Designing an antibody Fv against a DUF5329 family protein

The target is a DUF5329 family protein from Thermodesulfobacteriota, and the sequence used may be only one domain of it. The binding site was mostly helical and rich in charged side chains.

Target sequence: MFILIFALYLSLETIPSFADVTESQKPEVEHLLEFVESSNCLFERNGSQHDGKEAAKHIKRKYKHFRDQITTTEEFIEFSGTKSTISGKNYLIYCGNNEPIESSVWLLEELTLFRNQS

Starting Fv: VH: EVQLLESGPGLVKPSQTLSLTCTVSGGSISNSRYKWSWIRQHPGKGLEWIGYINYNGNTNYNPSLKSRVAMSVDTSKNQFSLTLSSVTAADTAVYYCARIGYLYDDLDIWGQGTLVTVSS VL: DIQMTQSPSSLSASVGDRVTIACRASQSISVDLNWYQQKPGKAPKLLIYAANYLQSGVPSRFSGSGSGTDFTLTISSVRPEDFATYFCQQDYGTPYTFGQGTKVDIK

All structures and binding outcomes here were computed, and none was tested experimentally. Numbering is sequential along each chain. Binder residues are marked VH or VL, and unmarked residues belong to the target.

The site had an acidic patch at E30 and E34, a basic stretch from K53 to R67, and a loop spanning F18 to D20. Initially, VH R33 paired with the acidic patch, CDR-H3 reached from there to Y63 and K64, and VL met R61, K64 and R67. Each candidate was built from, and compared with, the working design, meaning the best so far.

The first candidate, VH N58D + VL G93D, was predicted to bind more tightly and became the working design. Neither original residue had a steady contact. VL D93 in CDR-L3 formed a salt bridge with K57, while VH D58 in CDR-H2 only grazed K53. Adding acids beside these lysines plausibly helped, although VL D32 lost its bridge to R61.

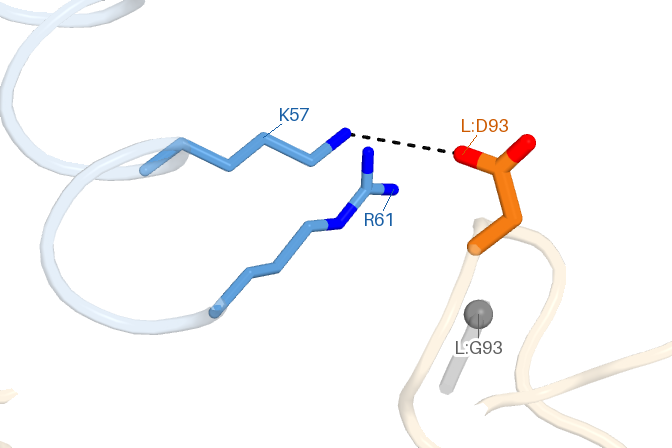
VL G93D is shown near K57 and R61, with the old side chain gray, the new one orange and target residues blue. These views use one predicted model apiece and draw its polar contacts as dashes; the description keeps to bonds found in a majority of the models.

VH R33K + VL Y53R ranked about level and was not kept. The shorter lysine in CDR-H1 held E30 but lost E34. In CDR-L2, arginine traded packing on D20 for F18 and bridged to D68, but sat close to the like charge of R67. Gains and losses may have cancelled.

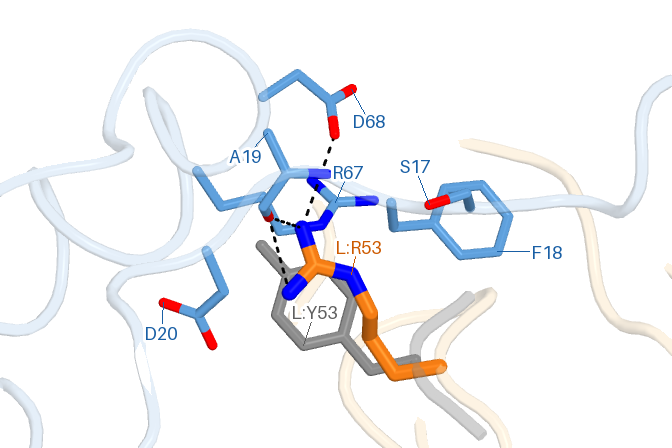
VL Y53R is shown with F18, D20, R67 and D68.

VH L103E + VL V31W + VL D91K ranked far lower, and no reliable complex could be modeled. VH L103 had packed against E30 and Y63, VL V31 against K64 and R67, and VL D91 had bridged to K64. Like charges facing E30 and K64, or the bulk of tryptophan, could each have been responsible.

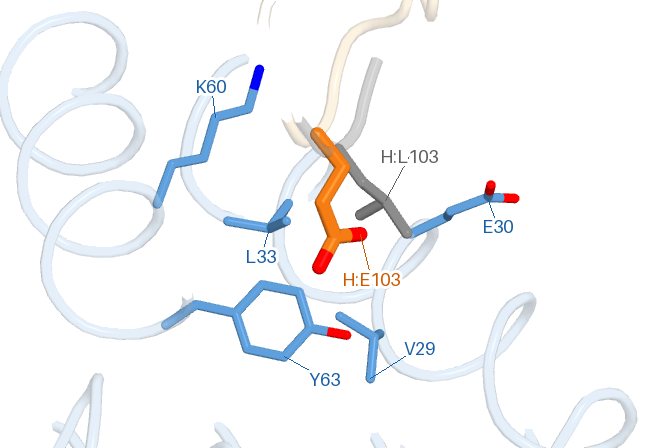
VH L103E, overlaid on the earlier pose, is shown with E30, L33 and Y63.

With VL Y53H + VL L54R, predicted binding was essentially unchanged, and the working design stayed. Histidine hydrogen-bonded to R67 but gave up the tyrosine's contacts with A19 and D20. Arginine lost the leucine's packing on F18, which VL N52 picked up, perhaps compensating.

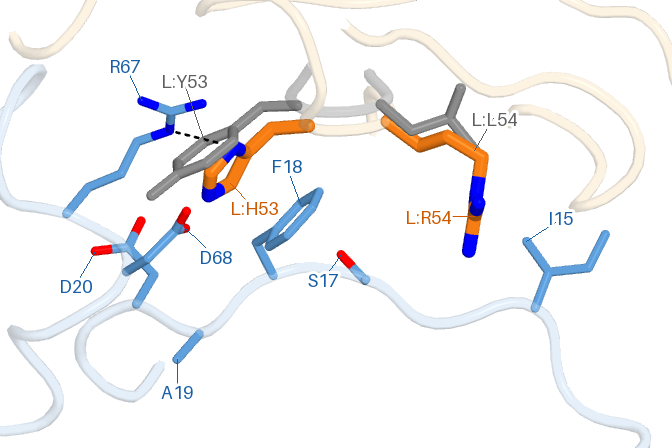
VL Y53H + VL L54R is shown with F18, A19, D20 and R67.

VH Y102D + VL Y53W also tied and was set aside. The CDR-H3 tyrosine had packed on E30, L33, E34 and K60 and made several hydrogen bonds, whereas aspartate merely placed a like charge near E30. Tryptophan spread across F18, A19, D20 and R67 and hydrogen-bonded to D68, possibly offsetting that loss.

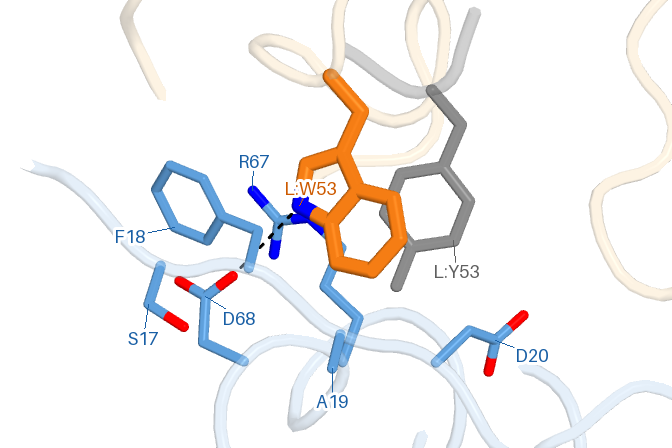
VL Y53W is shown with F18, A19, D20, R67 and D68.

VH S32Y + VH R33H was predicted to bind more weakly. Tyrosine replaced a hydrogen bond to E34 with packing, and histidine hydrogen-bonded to E30 where arginine had bridged to both glutamates. Being mostly neutral, histidine was probably a poorer partner for this acidic patch.

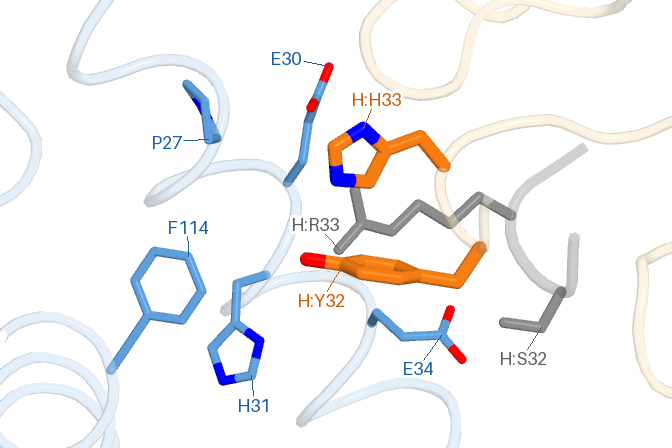
VH S32Y + VH R33H is shown with E30 and E34.

The candidate VH D58N + VH Y102F + VL D93S ranked lower. VH N58 still brushed K53, but VL S93 lost the bridge to K57. Phenylalanine kept the ring's packing and the backbone hydrogen bond to K60, while shedding bonds to L33, E34 and E37. The lost salt bridge was a plausible cause, though it was not tested alone.

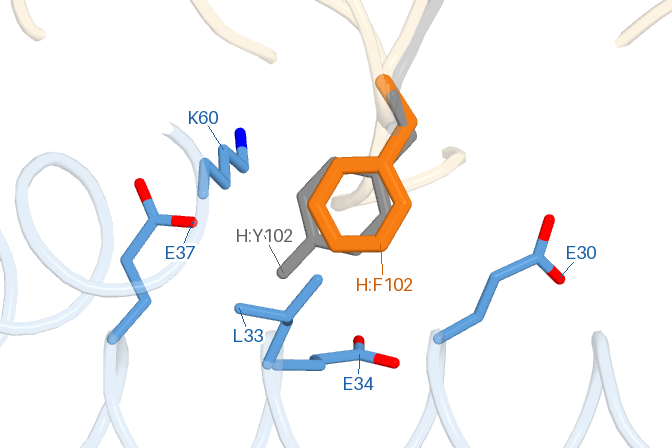
VH Y102F is shown with E30, L33, E34, E37 and K60.

VH Y34E + VH Y102F + VL Y53R ranked higher and became the working design. VH F102 packed on E30 and L33 and kept its backbone bond to K60, and VL R53 again reached F18 and D68. VH position 34, in CDR-H1, had no steady target contact before or after, so any effect was probably indirect. Elsewhere, VH D105 gained a bridge to K64 and VL S30 a hydrogen bond to H65. The contacts did not single out a cause. In this design VH D58 also bridged to K53, and VL D93 to both K57 and R61.

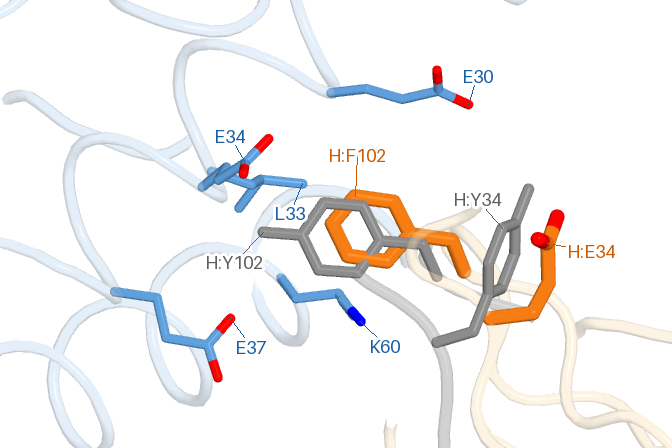
VH Y34E + VH Y102F is shown with E30, L33, E34 and K60.

Predicted binding was much weaker for VH Y104H + VL N52Y + VL D93Q. In CDR-H3, histidine bonded to R67 but lost the tyrosine's hydrogen bond to D20 and its packing on Y63 and K64. VL Y52 exchanged a bond to R67 for one to the K64 backbone, and neutral VL Q93 lost both salt bridges. Aromatic packing and charge pairing went together, and either could have mattered.

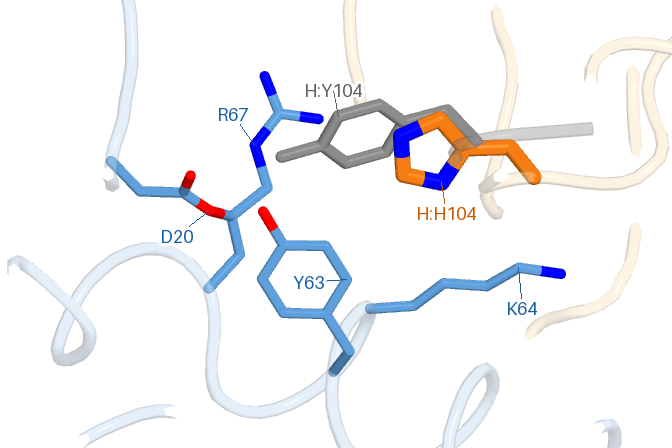
VH Y104H is shown with D20, Y63, K64 and R67.

VH R33K + VL D32Q left the ranking about the same and was not adopted. Lysine preserved the bridge to E34, and glutamine in CDR-L1 still packed on K64 without the salt bridge. That bridge may have been dispensable because VH D105 and VL D91 also paired with K64.

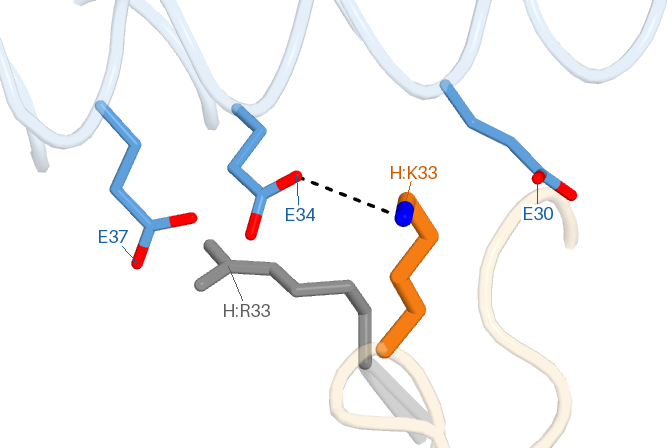
VH R33K is shown with E30 and E34.

VH L103N + VL Y92L ranked far lower. The more polar asparagine kept Y63 but stopped packing on E30. In CDR-L3, leucine lost the tyrosine's packing and backbone hydrogen bond with R61, and neighboring VL D93 lost its bridge to that arginine. A looser hold on R61 may have added to the thinner CDR-H3 packing.

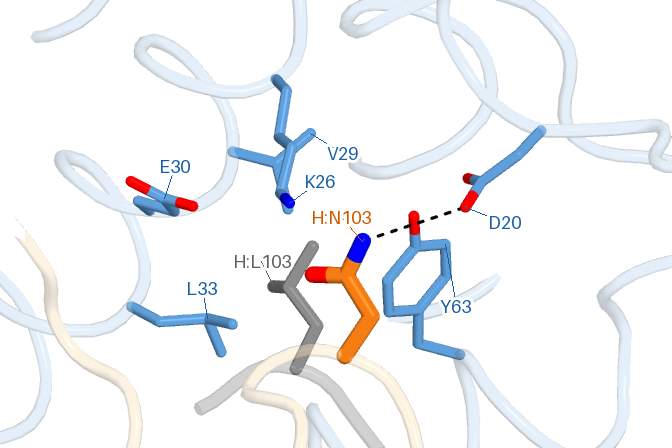
VH L103N is shown with E30, L33 and Y63.

VH D105G + VL N52K + VL R53N was predicted to bind much more weakly. Glycine removed the CDR-H3 bridges to K60 and K64. VL K52 took over the pairing with D68, while VL N53 contacted R67 but no longer F18 or A19. Losing an acid between two lysines was a likely cost, and glycine may also have loosened the loop.

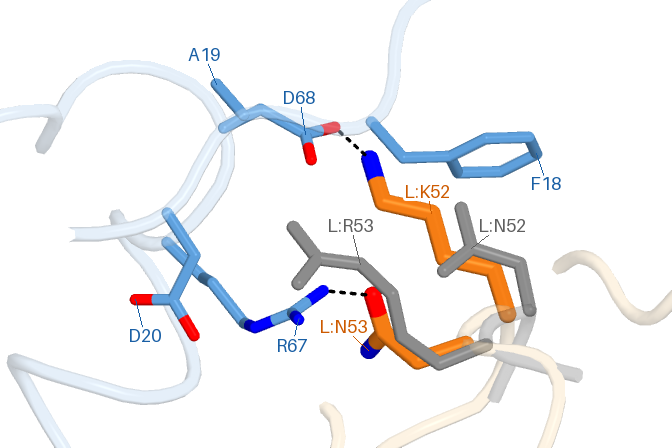
VL N52K + VL R53N is shown with F18, A19, R67 and D68.

VH Y104R + VL S30T + VL D32Y ranked far lower and gave no trustworthy pose. The original residues had contacted D20, Y63, K64 and H65. Placing arginine near K64 while removing one of that lysine's acidic partners may have been unfavorable, but without a pose this remained conjecture.

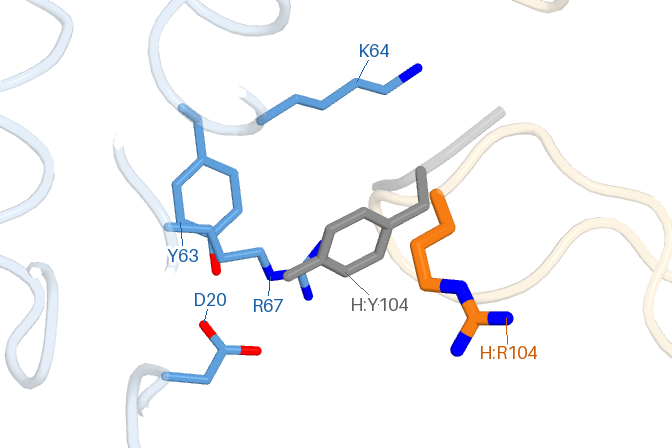
VH Y104R is shown with D20, Y63, K64 and R67.

For VL D32Y + VL N52Y + VL R53Y, the ranking again fell far, with no dependable complex. The replaced residues had bonded to K64, R67 and D68, respectively. Tyrosine had been accommodated at VL 53 earlier, so crowding by the other two rings seemed the likelier explanation.

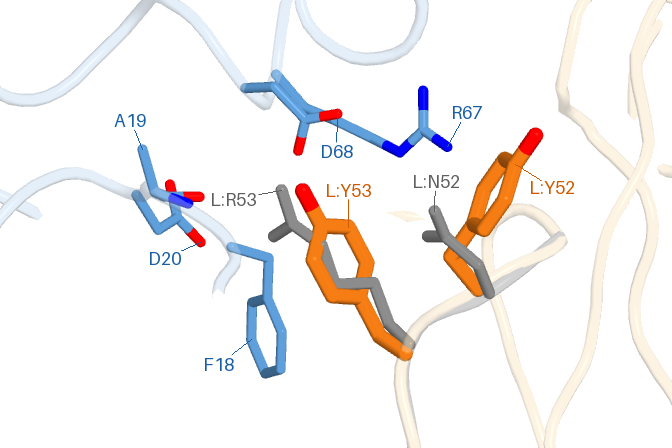
VL N52Y + VL R53Y, overlaid on the earlier pose, is shown with F18, R67 and D68.

VH D58T + VH F102Q + VL Y92M was predicted to bind far more weakly. Threonine lost the bridge to K53, glutamine kept E30 and K60 but left hydrophobic L33, and methionine made no steady contact where tyrosine had held R61. The losses may have been cumulative.

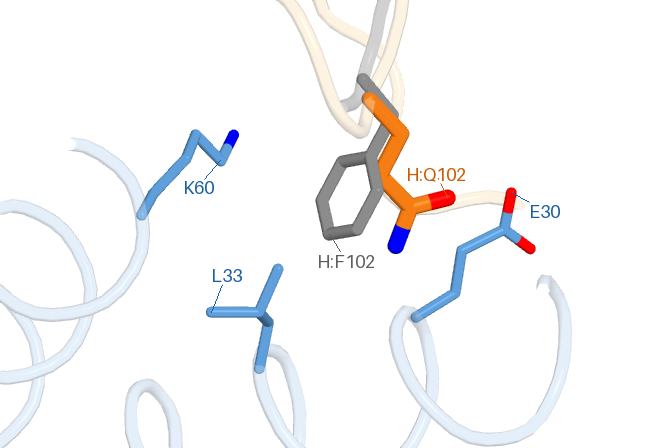
VH F102Q is shown with E30, L33 and K60.

VH D58N + VH D106N + VL Q55E ranked about the same and was not carried forward. The bridge to K53 disappeared, and the other two positions had no steady contact in either form. This suggested that the K53 pairing contributed little.

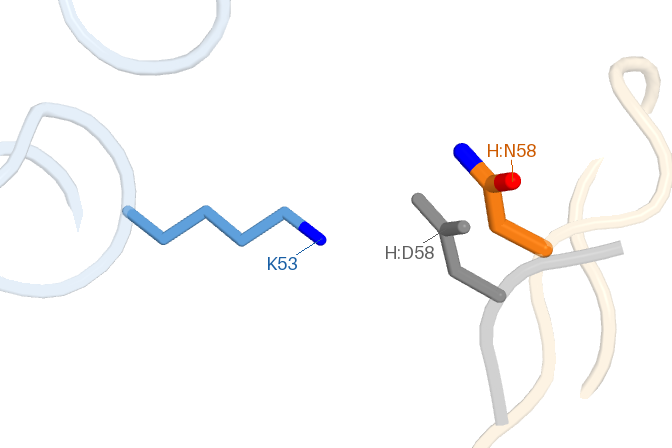
VH D58N is shown with K53.

VH F102Y + VL Y92R made little difference to predicted binding, so the working design stood. The restored hydroxyl brought hydrogen bonds to E37 and the E34 backbone. Despite its like charge, VL R92 kept the packing and backbone bond with R61, hinting that those contacts mattered more than having a ring.

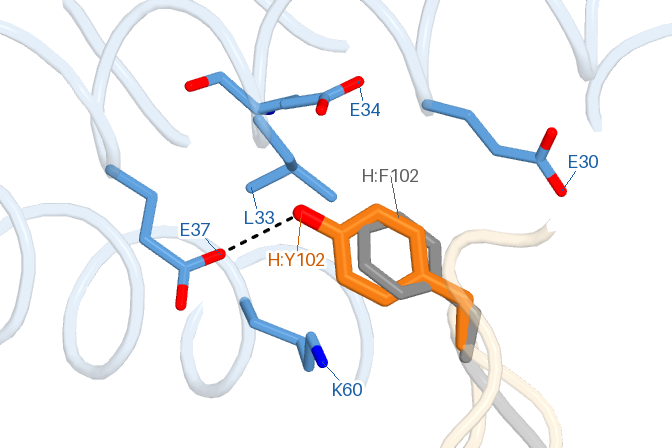
VH F102Y is shown with E30, L33, E34, E37 and K60.

The best design overall carried VH Y34E + VH N58D + VH Y102F + VL Y53R + VL G93D. It ranked far higher than the start, and its interface was predicted with confidence.

Final Fv: VH: EVQLLESGPGLVKPSQTLSLTCTVSGGSISNSREKWSWIRQHPGKGLEWIGYINYNGDTNYNPSLKSRVAMSVDTSKNQFSLTLSSVTAADTAVYYCARIGFLYDDLDIWGQGTLVTVSS VL: DIQMTQSPSSLSASVGDRVTIACRASQSISVDLNWYQQKPGKAPKLLIYAANRLQSGVPSRFSGSGSGTDFTLTISSVRPEDFATYFCQQDYDTPYTFGQGTKVDIK

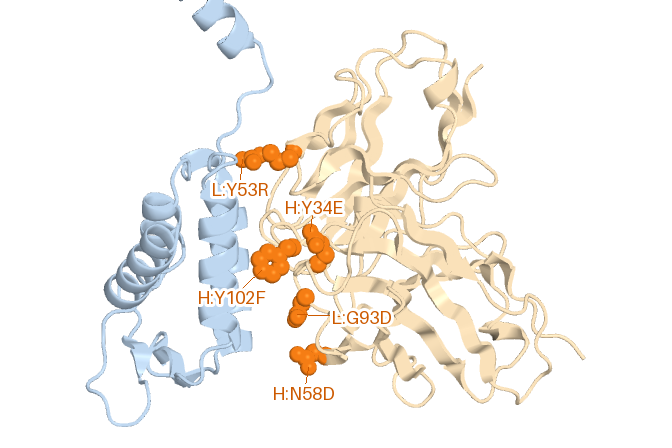
The final complex is shown with the target pale blue, the binder pale orange and side chains that differ from the start as orange spheres.

Because mutations always came in groups, the preferences at single positions remained inferences. The predictions favored acids facing the basic stretch, especially VL D93 at K57 and R61 and VH D105 at K60 and K64, with VL D91 alongside. The acids at VH 58 and VL 32 appeared less important. Opposite E30 and E34, either arginine or lysine served at VH 33.

For packing, the predictions favored VH L103 and VH Y104 around Y63, and phenylalanine or tyrosine at VH 102 against L33, although aspartate there tied when paired with VL W53. VL 92 did best with a side chain that held R61, either tyrosine or arginine. VL 53 accepted several large residues that lay against R67. The changes to avoid were those that recurred or stood out in lower-ranked candidates: removing the acid at VL 93 or VH 105, putting polar or charged replacements at VH 103 or 104, adding positive charge beside K64, and introducing bulky rings at VL 31, 32 or 52.